# Nanobody design against a bacterial VOC domain-containing protein

Target, a bacterial VOC domain-containing protein: MIRHISAIAEVVDDVDAAVEFYRDVLGLTVEHKPGGYYATVEIAGALHFSIWSRSAAAEATFGDRAAVDRIPLGFSVEFEVDSVNDATDAIGERRWDVVQSPKTESWGQSTSRFMLPSGMLGGFSETPWARRISQDLKATSE

Starting nanobody, numbered sequentially like the target: EVQLVESGGGLVQAGGSLRLSCVASGISVRIATLAWYRQPPGNERDWVATIIKEYLVYADSVKGRFTVSRDNAKNTLYLQMNSLEPEDTATYYCWDYGHKIWGQGTLVTVSS

In silico complex, binder last:
Amino acid sequence: MIRHISAIAEVVDDVDAAVEFYRDVLGLTVEHKPGGYYATVEIAGALHFSIWSRSAAAEATFGDRAAVDRIPLGFSVEFEVDSVNDATDAIGERRWDVVQSPKTESWGQSTSRFMLPSGMLGGFSETPWARRISQDLKATSE
Amino acid sequence: EVQLVESGGGLVQAGGSLRLSCVASGISVRIATLAWYRQPPGNERDWVATIIKEYLVYADSVKGRFTVSRDNAKNTLYLQMNSLEPEDTATYYCWDYGHKIWGQGTLVTVSS
């Protein structure tokens, strides 16, 4: 079912301030447009590591930037799966509710979202290029 | 503001080659996850290729004929298209995964 982690994001209220920590305190390279809702952290070991505004996460999850109170601060993880519909159904059969039902975006990625046991945001993703990357990641880690 | 601008499309004979460019601003092509998509006339947009970290990933229909590369100094992503077929006729779009932003597209027409 789960192939790999497709994305890790630190969900924050202030993207610019968080960028300063990763760039200036941790010494990582961060792609960032000041005032932006999203920044990418360049780091080995993760396919996608980002800083994500709480409002952008609310938009992605609920279609409503104002729904920030429903989005926890902290780390979010997305799990790449073969089928978001099947993975979502499987956790529902095991009595774990989602906060976002499966949806497919115009670029062909499907997502669903749920709260992790810690209260942080998690989700499933189904991404057009992911099958090839999953095979490459598996080979690299061995 | 993040912007992507495609260019390099045109009319080409079957078997020919073209190189498409996607000039980015507001993001770094070195770091960003970027993809090429194409929309054939009257059809939905299809995934073509992605560059993510050190991985270059291609749709089966273009593998071996198309190559993605980038020029960090020009902040530009390229799609080199060789051995073009009429089925490759489409508007080609550059796309940024992080911001979910599309370029305006560039039309490629491959004639028999």

None of these binders was made or assayed, so all structures and binding effects are predictions.

## CDR2 and its neighbors in CDR1 and CDR3

The first variant changed the binder from T to E at position 33, A to L at 35, Y to R at 55 and V to F at 57. The predicted outcome was a loss of affinity, with no reliable placement on the target. In CDR2, Y55 had rested on target L47 and D136, and V57 on target W129, R132 and I133. Added charge or bulk may have disturbed this largely nonpolar patch, but no edit could be singled out. The starting design remained the running best.

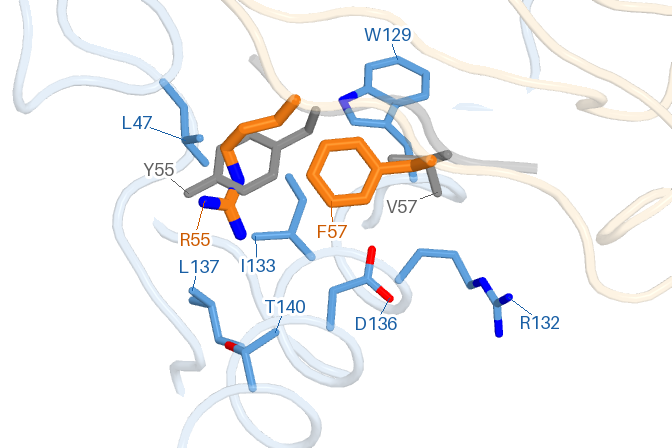
V to F at 57 and Y to R at 55 near target L47, W129, I133 and D136, with old side chains gray, new ones orange and target residues blue. The close-ups each come from a single predicted structure, whose polar contacts are dashed; the description keeps to bonds found in a majority of the models.

Y to H at position 97, in CDR3, was predicted to leave binding about as it was and was not kept. Y97 had touched target H48 and W129, whereas the smaller histidine ring reached only W129. That contact with H48 was apparently dispensable.

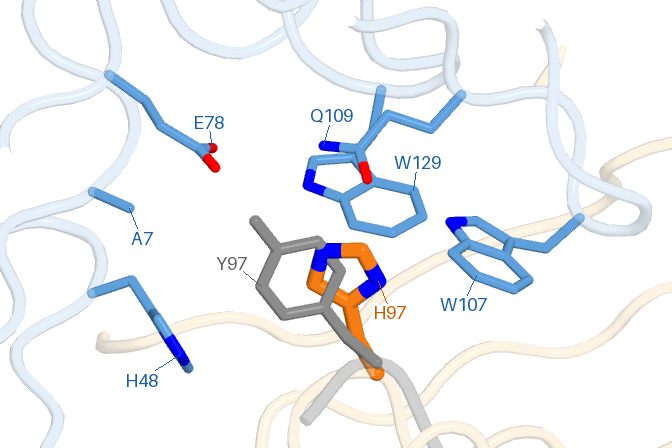
Y to H at 97, with target H48, Q109 and W129.

Modeled next was I to L at position 52, in CDR2, and it appeared to enhance binding. Isoleucine had lain against target L47, and leucine reached H48 as well, while binder T33 gained a hydrogen bond to H48. Moving the side-chain branch one carbon outward probably improved the fit. This variant became the running best.

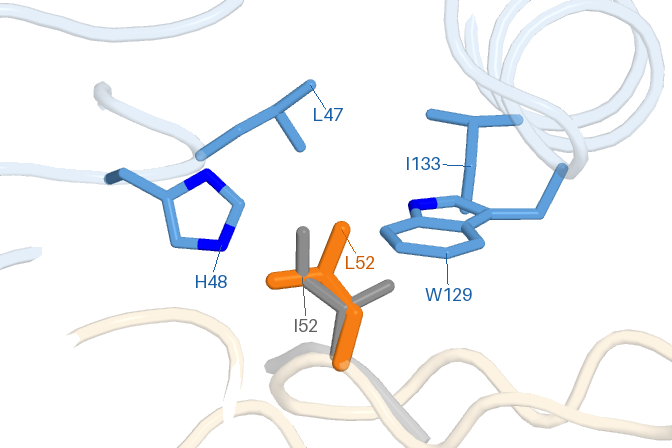
I to L at 52, with target L47 and H48.

With Y to F at position 97, the predicted association was weaker than in the running best, so tyrosine stayed. The ring still met target H48 and W129, but binder T33 lost its hydrogen bond to H48 and binder L52 lost touch with it. Since histidine had been tolerated, a polar group on the ring may have mattered.

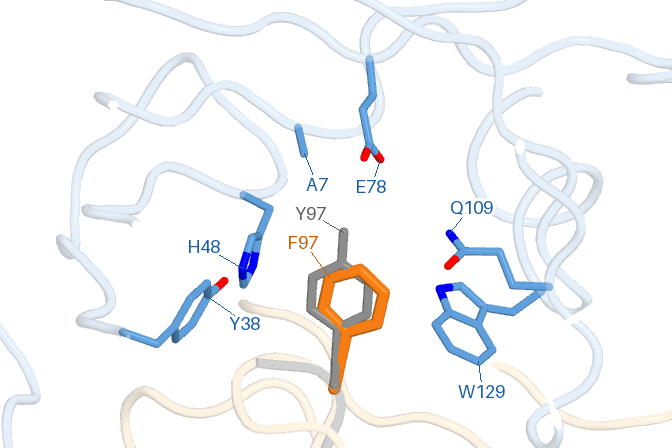
Y to F at 97, with target H48, Q109 and W129.

The next change, Y to F at position 55, was computed to stabilize binding and was carried forward. Phenylalanine retained tyrosine's contacts with target L47, I133 and D136 and added L137. Among these mostly aliphatic neighbors, a ring without a hydroxyl probably settled more easily.

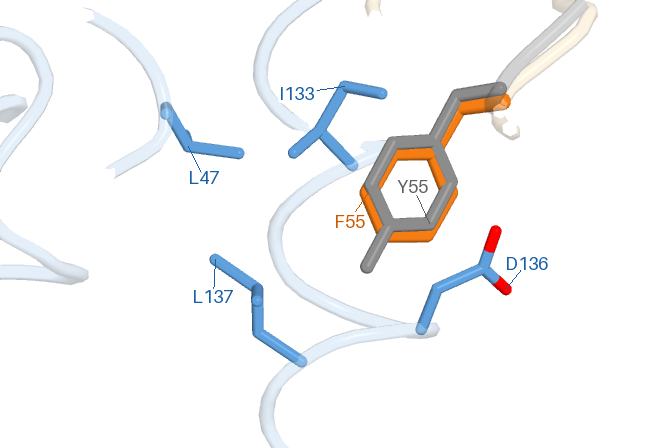
Y to F at 55, with target L47, I133, D136 and L137.

## CDR1 and CDR3 along the target's strands

A binder with T to A at position 33, Y to F at 97, G to K at 98 and I to M at 101 was a far weaker predicted hit than the running best and was dropped. No dependable complex emerged. Alanine could not supply the hydrogen bond from T33 to target H48, and F97 had already fared poorly alone, but the blame could not be apportioned.

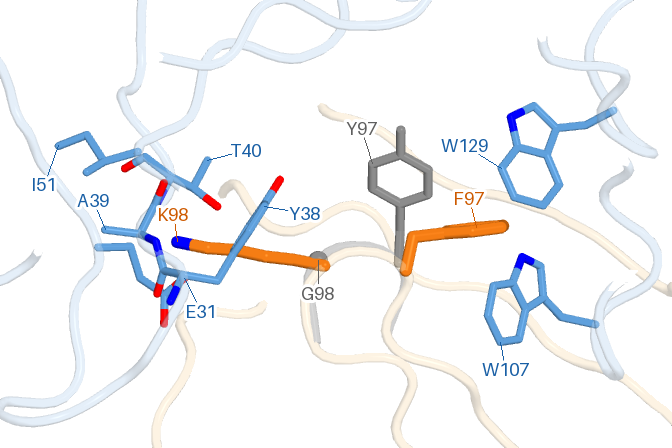
Y to F at 97 and G to K at 98, laid onto the earlier design's pose, with target Y38, T40 and W129.

Another variant combined I to R at position 27, S to T at 28, G to N at 98 and H to F at 99. The predicted outcome was a gain of affinity, and all four edits were kept.

In CDR1, R27 replaced simple packing against target E31 with a salt bridge. T28 preserved the backbone hydrogen bond to E31 and added a side-chain one. In CDR3, N98 reached target T40, where glycine had only grazed Y38. H99 had engaged target Y37 and Y38; F99 instead spread across E31, H32, K33 and Y38, with a backbone hydrogen bond to K33. Binder Y97 also gained a hydrogen bond to target Q109. Charge pairing and broader aromatic packing were both plausible contributors, though neither was isolated.

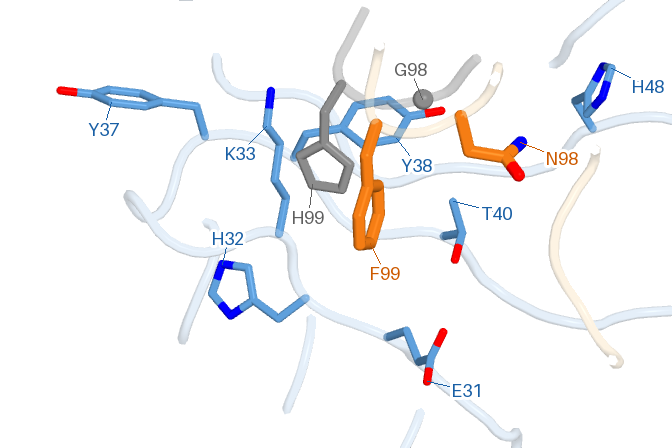
H to F at 99 and G to N at 98, with target E31, H32, K33, Y38 and T40.

Y to H at position 97, in this new background, was predicted to leave binding essentially unchanged and was not adopted. Histidine held on to target W129 but gave up H48 and Q109, suggesting that tyrosine's new hydrogen bond was worth little overall.

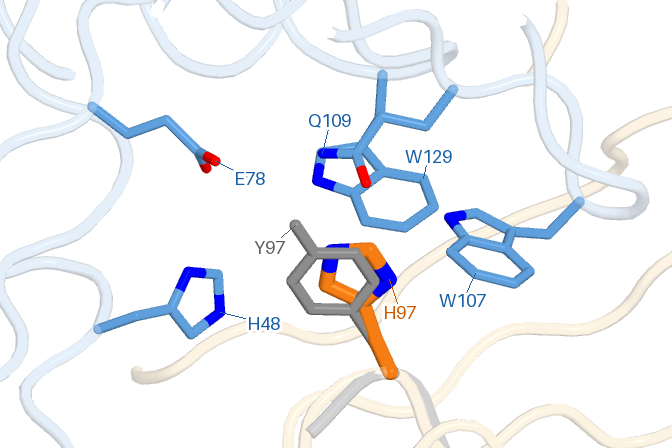
Y to H at 97, with target H48, Q109 and W129.

Modeled in the next case was G to L at position 26, in CDR1, which appeared to leave binding unaffected. Glycine had made no lasting contact, and leucine merely brushed target E31, probably burying too little surface to matter. The running best stood.

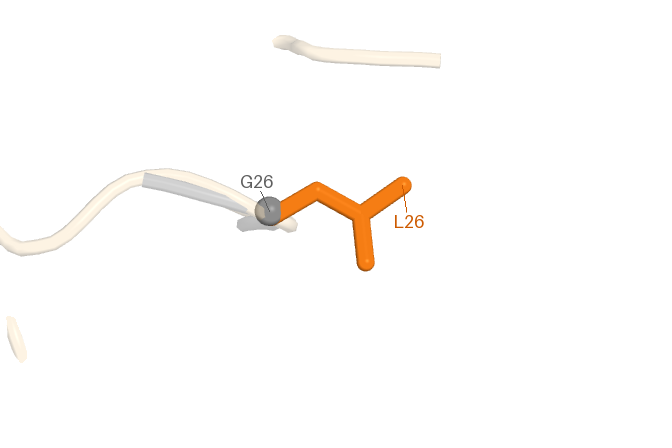
G to L at 26, with no target residue close enough to be drawn.

In the variant with G to L at position 26, L to R at 56 and Y to H at 97, predicted binding was weaker than in the running best, and the set was discarded. L26 again skimmed target E31, and H97 lay against target W107 and W129. Position 56 had no stable contact before or after, although neighboring binder V57 lost target W129. Because the other edits had each been neutral, R56 was the likeliest cause, but it was never tried alone.

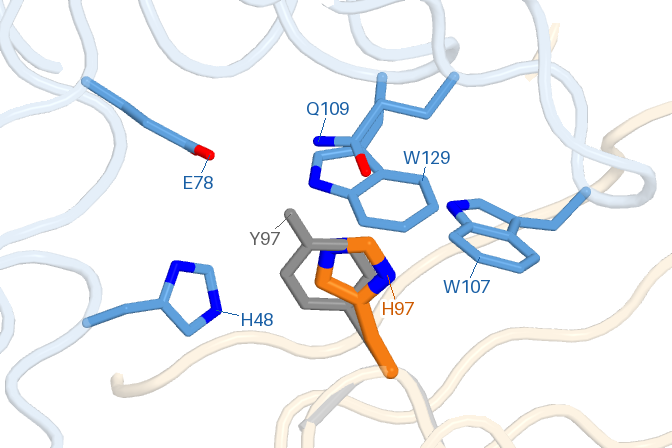
Y to H at 97, with target H48, W107, Q109 and W129.

The change of Y to V at position 97 was computed to destabilize binding and was not retained. Like histidine, valine kept only target W129, but here binder T33 and L52 also lost target H48, which binder N98 picked up. Taken with the phenylalanine result, this suggested that the site preferred a polar ring to a purely hydrophobic side chain.

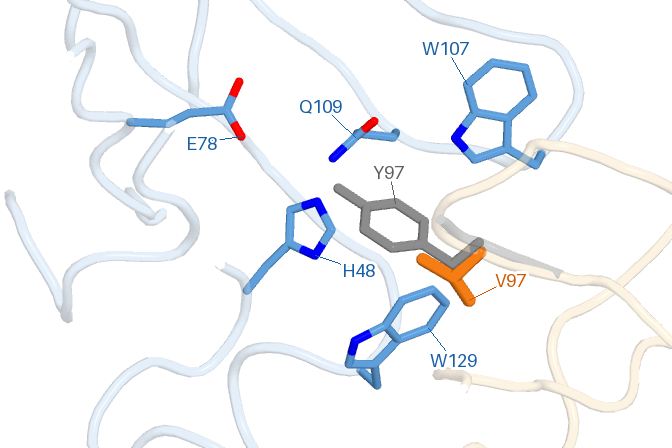
Y to V at 97, with target H48, Q109 and W129.

## The rim and the contacts across the loops

A binder with E to Q at position 54, in CDR2, was predicted to be a hit comparable to the running best, which stayed in place. Neither side chain engaged the target consistently, so removing the charge had no evident partner to affect.

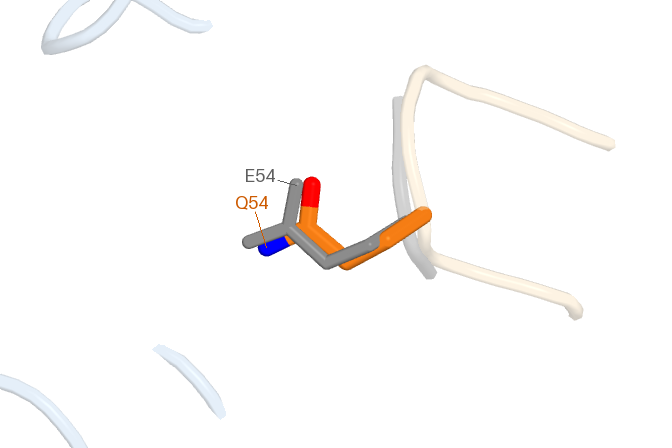
E to Q at 54, with no target residue close enough to be drawn.

The next variant made the edits R to I at position 27, F to Y at 55 and N to G at 98. The predicted outcome was a large loss of affinity, and none was kept. These reversions removed the salt bridge to target E31 and the packing on target L137 and T40, respectively. Binder T28 also lost its side-chain hydrogen bond to E31. Only position 55 had been examined alone, and it probably explained part of the loss.

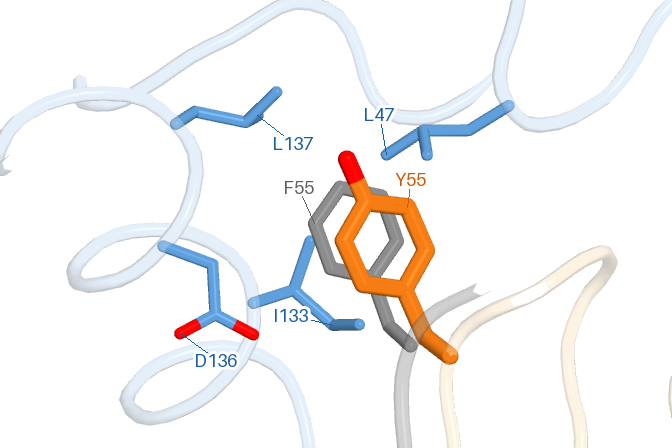
F to Y at 55, with target L47, I133, D136 and L137.

R to P at position 30, K to P at 53, F to L at 55 and F to L at 99 were together predicted to weaken binding severely. The variant found no trustworthy position on the target and was set aside. R30 had formed a salt bridge with target E42, and K53 had hydrogen-bonded to the backbone of target I43 and A46. Proline could do neither and may have distorted the loops, while the leucines replaced well-packed rings. Any of these could have contributed.

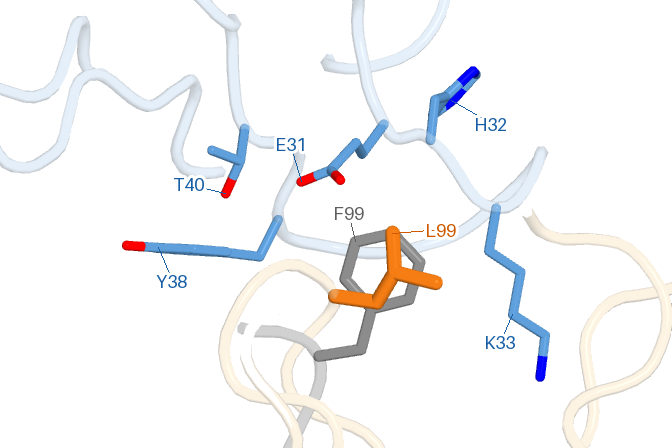
F to L at 99, with target E31, H32, K33 and Y38.

Modeled together next were G to L at position 26, E to Q at 54 and Y to H at 97, and they appeared to enhance binding. This variant became the running best, although each edit alone had been neutral. L26 hardly reached target E31, Q54 had no regular partner, and H97 retained only target W129. The contacts did not explain the gain; small effects may have added up.

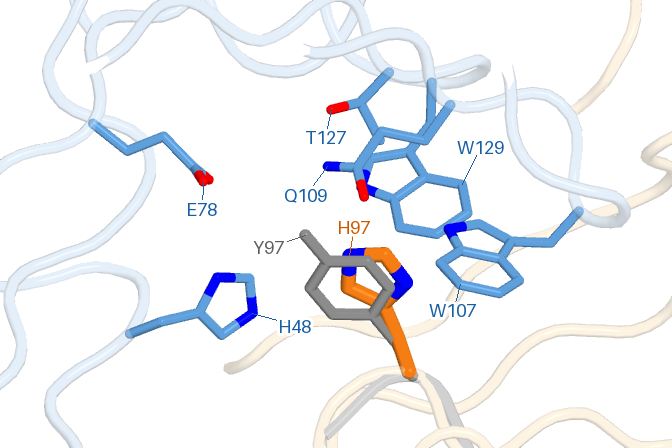
Y to H at 97, with target H48, Q109 and W129.

With N to I at position 98, the predicted association was weaker than in the running best, so asparagine stayed. It had by now sat loosely beside target Y38, T40 and H48, whereas isoleucine pressed on H48. A branched hydrophobic group may have suited these polar neighbors poorly.

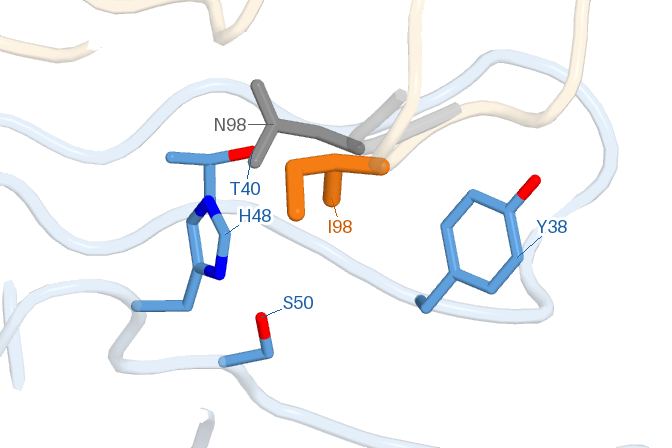
N to I at 98, with target Y38, T40 and H48.

The change of I to L at position 101, in CDR3, was computed to be strongly destabilizing for binding and was rejected. Isoleucine had only grazed target K33, and leucine made no persistent contact. Elsewhere, binder L52 lost target L47 and binder F99 lost target E31. The effect was therefore probably indirect, perhaps through the shape of CDR3.

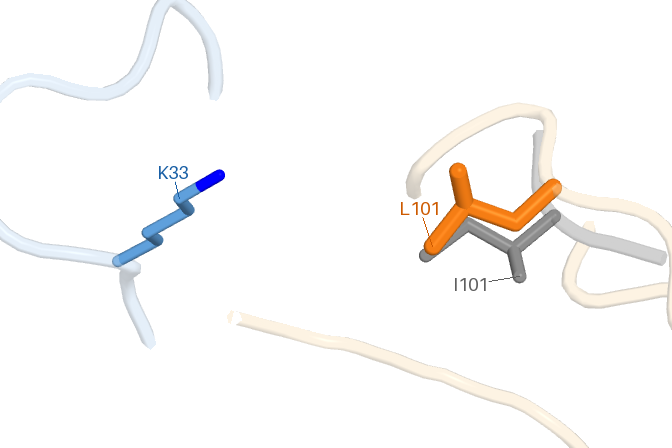
I to L at 101, with target K33.

A binder with R to Y at position 27, R to F at 30 and Y to D at 58 was a far weaker predicted hit than the running best and was not kept. The salt bridges to target E31 and E42 disappeared, leaving Y27 against E31 and F30 scarcely touching it. Binder T28 lost its hydrogen bonds to E31, which now had the like-charged binder D96 nearby. Position 58 kept its backbone hydrogen bond to target R132. Lost charge pairing was the likeliest explanation, though the edits were not separated.

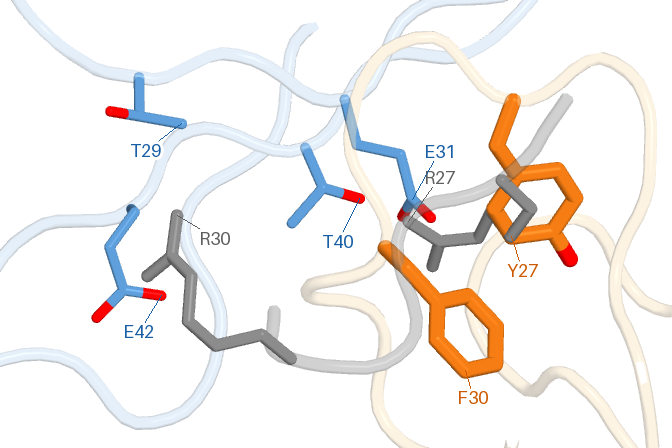
R to Y at 27 and R to F at 30, with target T29, E31, T40 and E42.

## What the target wants from a binder

The best design overall carried the new residues L26, R27, T28, L52, Q54, F55, H97, N98 and F99. It was predicted to bind far better than the starting nanobody, with a confidently modeled interface.

Final sequence: EVQLVESGGGLVQAGGSLRLSCVASLRTVRIATLAWYRQPPGNERDWVATILKQFLVYADSVKGRFTVSRDNAKNTLYLQMNSLEPEDTATYYCWDHNFKIWGQGTLVTVSS

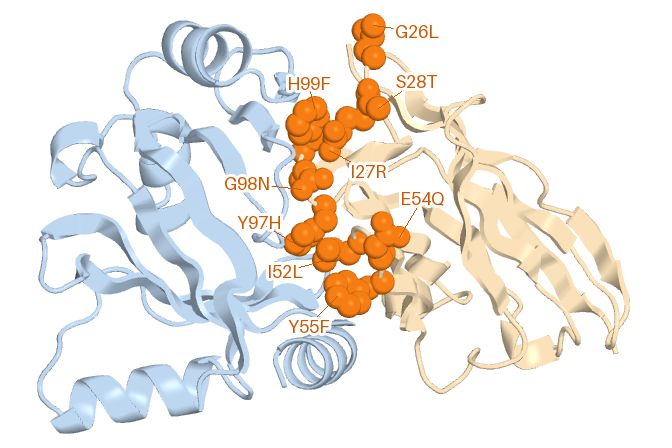
The whole final complex, with the target pale blue, the binder pale orange and side chains that differ from the start as orange spheres.

The predictions favored nonpolar side chains over target L47 and the helical residues I133 and L137, with the clearest evidence for binder L52 and F55. Around target W129, they favored a polar ring, histidine or tyrosine, at binder position 97. Binder W47, T50 and V57 also covered W129, and binder Y37, W95, K100 and W102 surrounded target W107, though none of these was varied alone.

On the evidence of combined edits, target E31 and E42 appeared to want positive partners, binder R27 and R30, supported by hydrogen bonds from T28. The favored designs also placed binder F99 across target E31 to K33 and Y38, T33 beside target H48, and K53 against the target backbone.

The predictions argued against phenylalanine or valine at binder position 97, isoleucine at 98 and leucine at 101. Less directly, they disfavored arginine at 56, prolines at 30 and 53, and removal of the CDR1 arginines.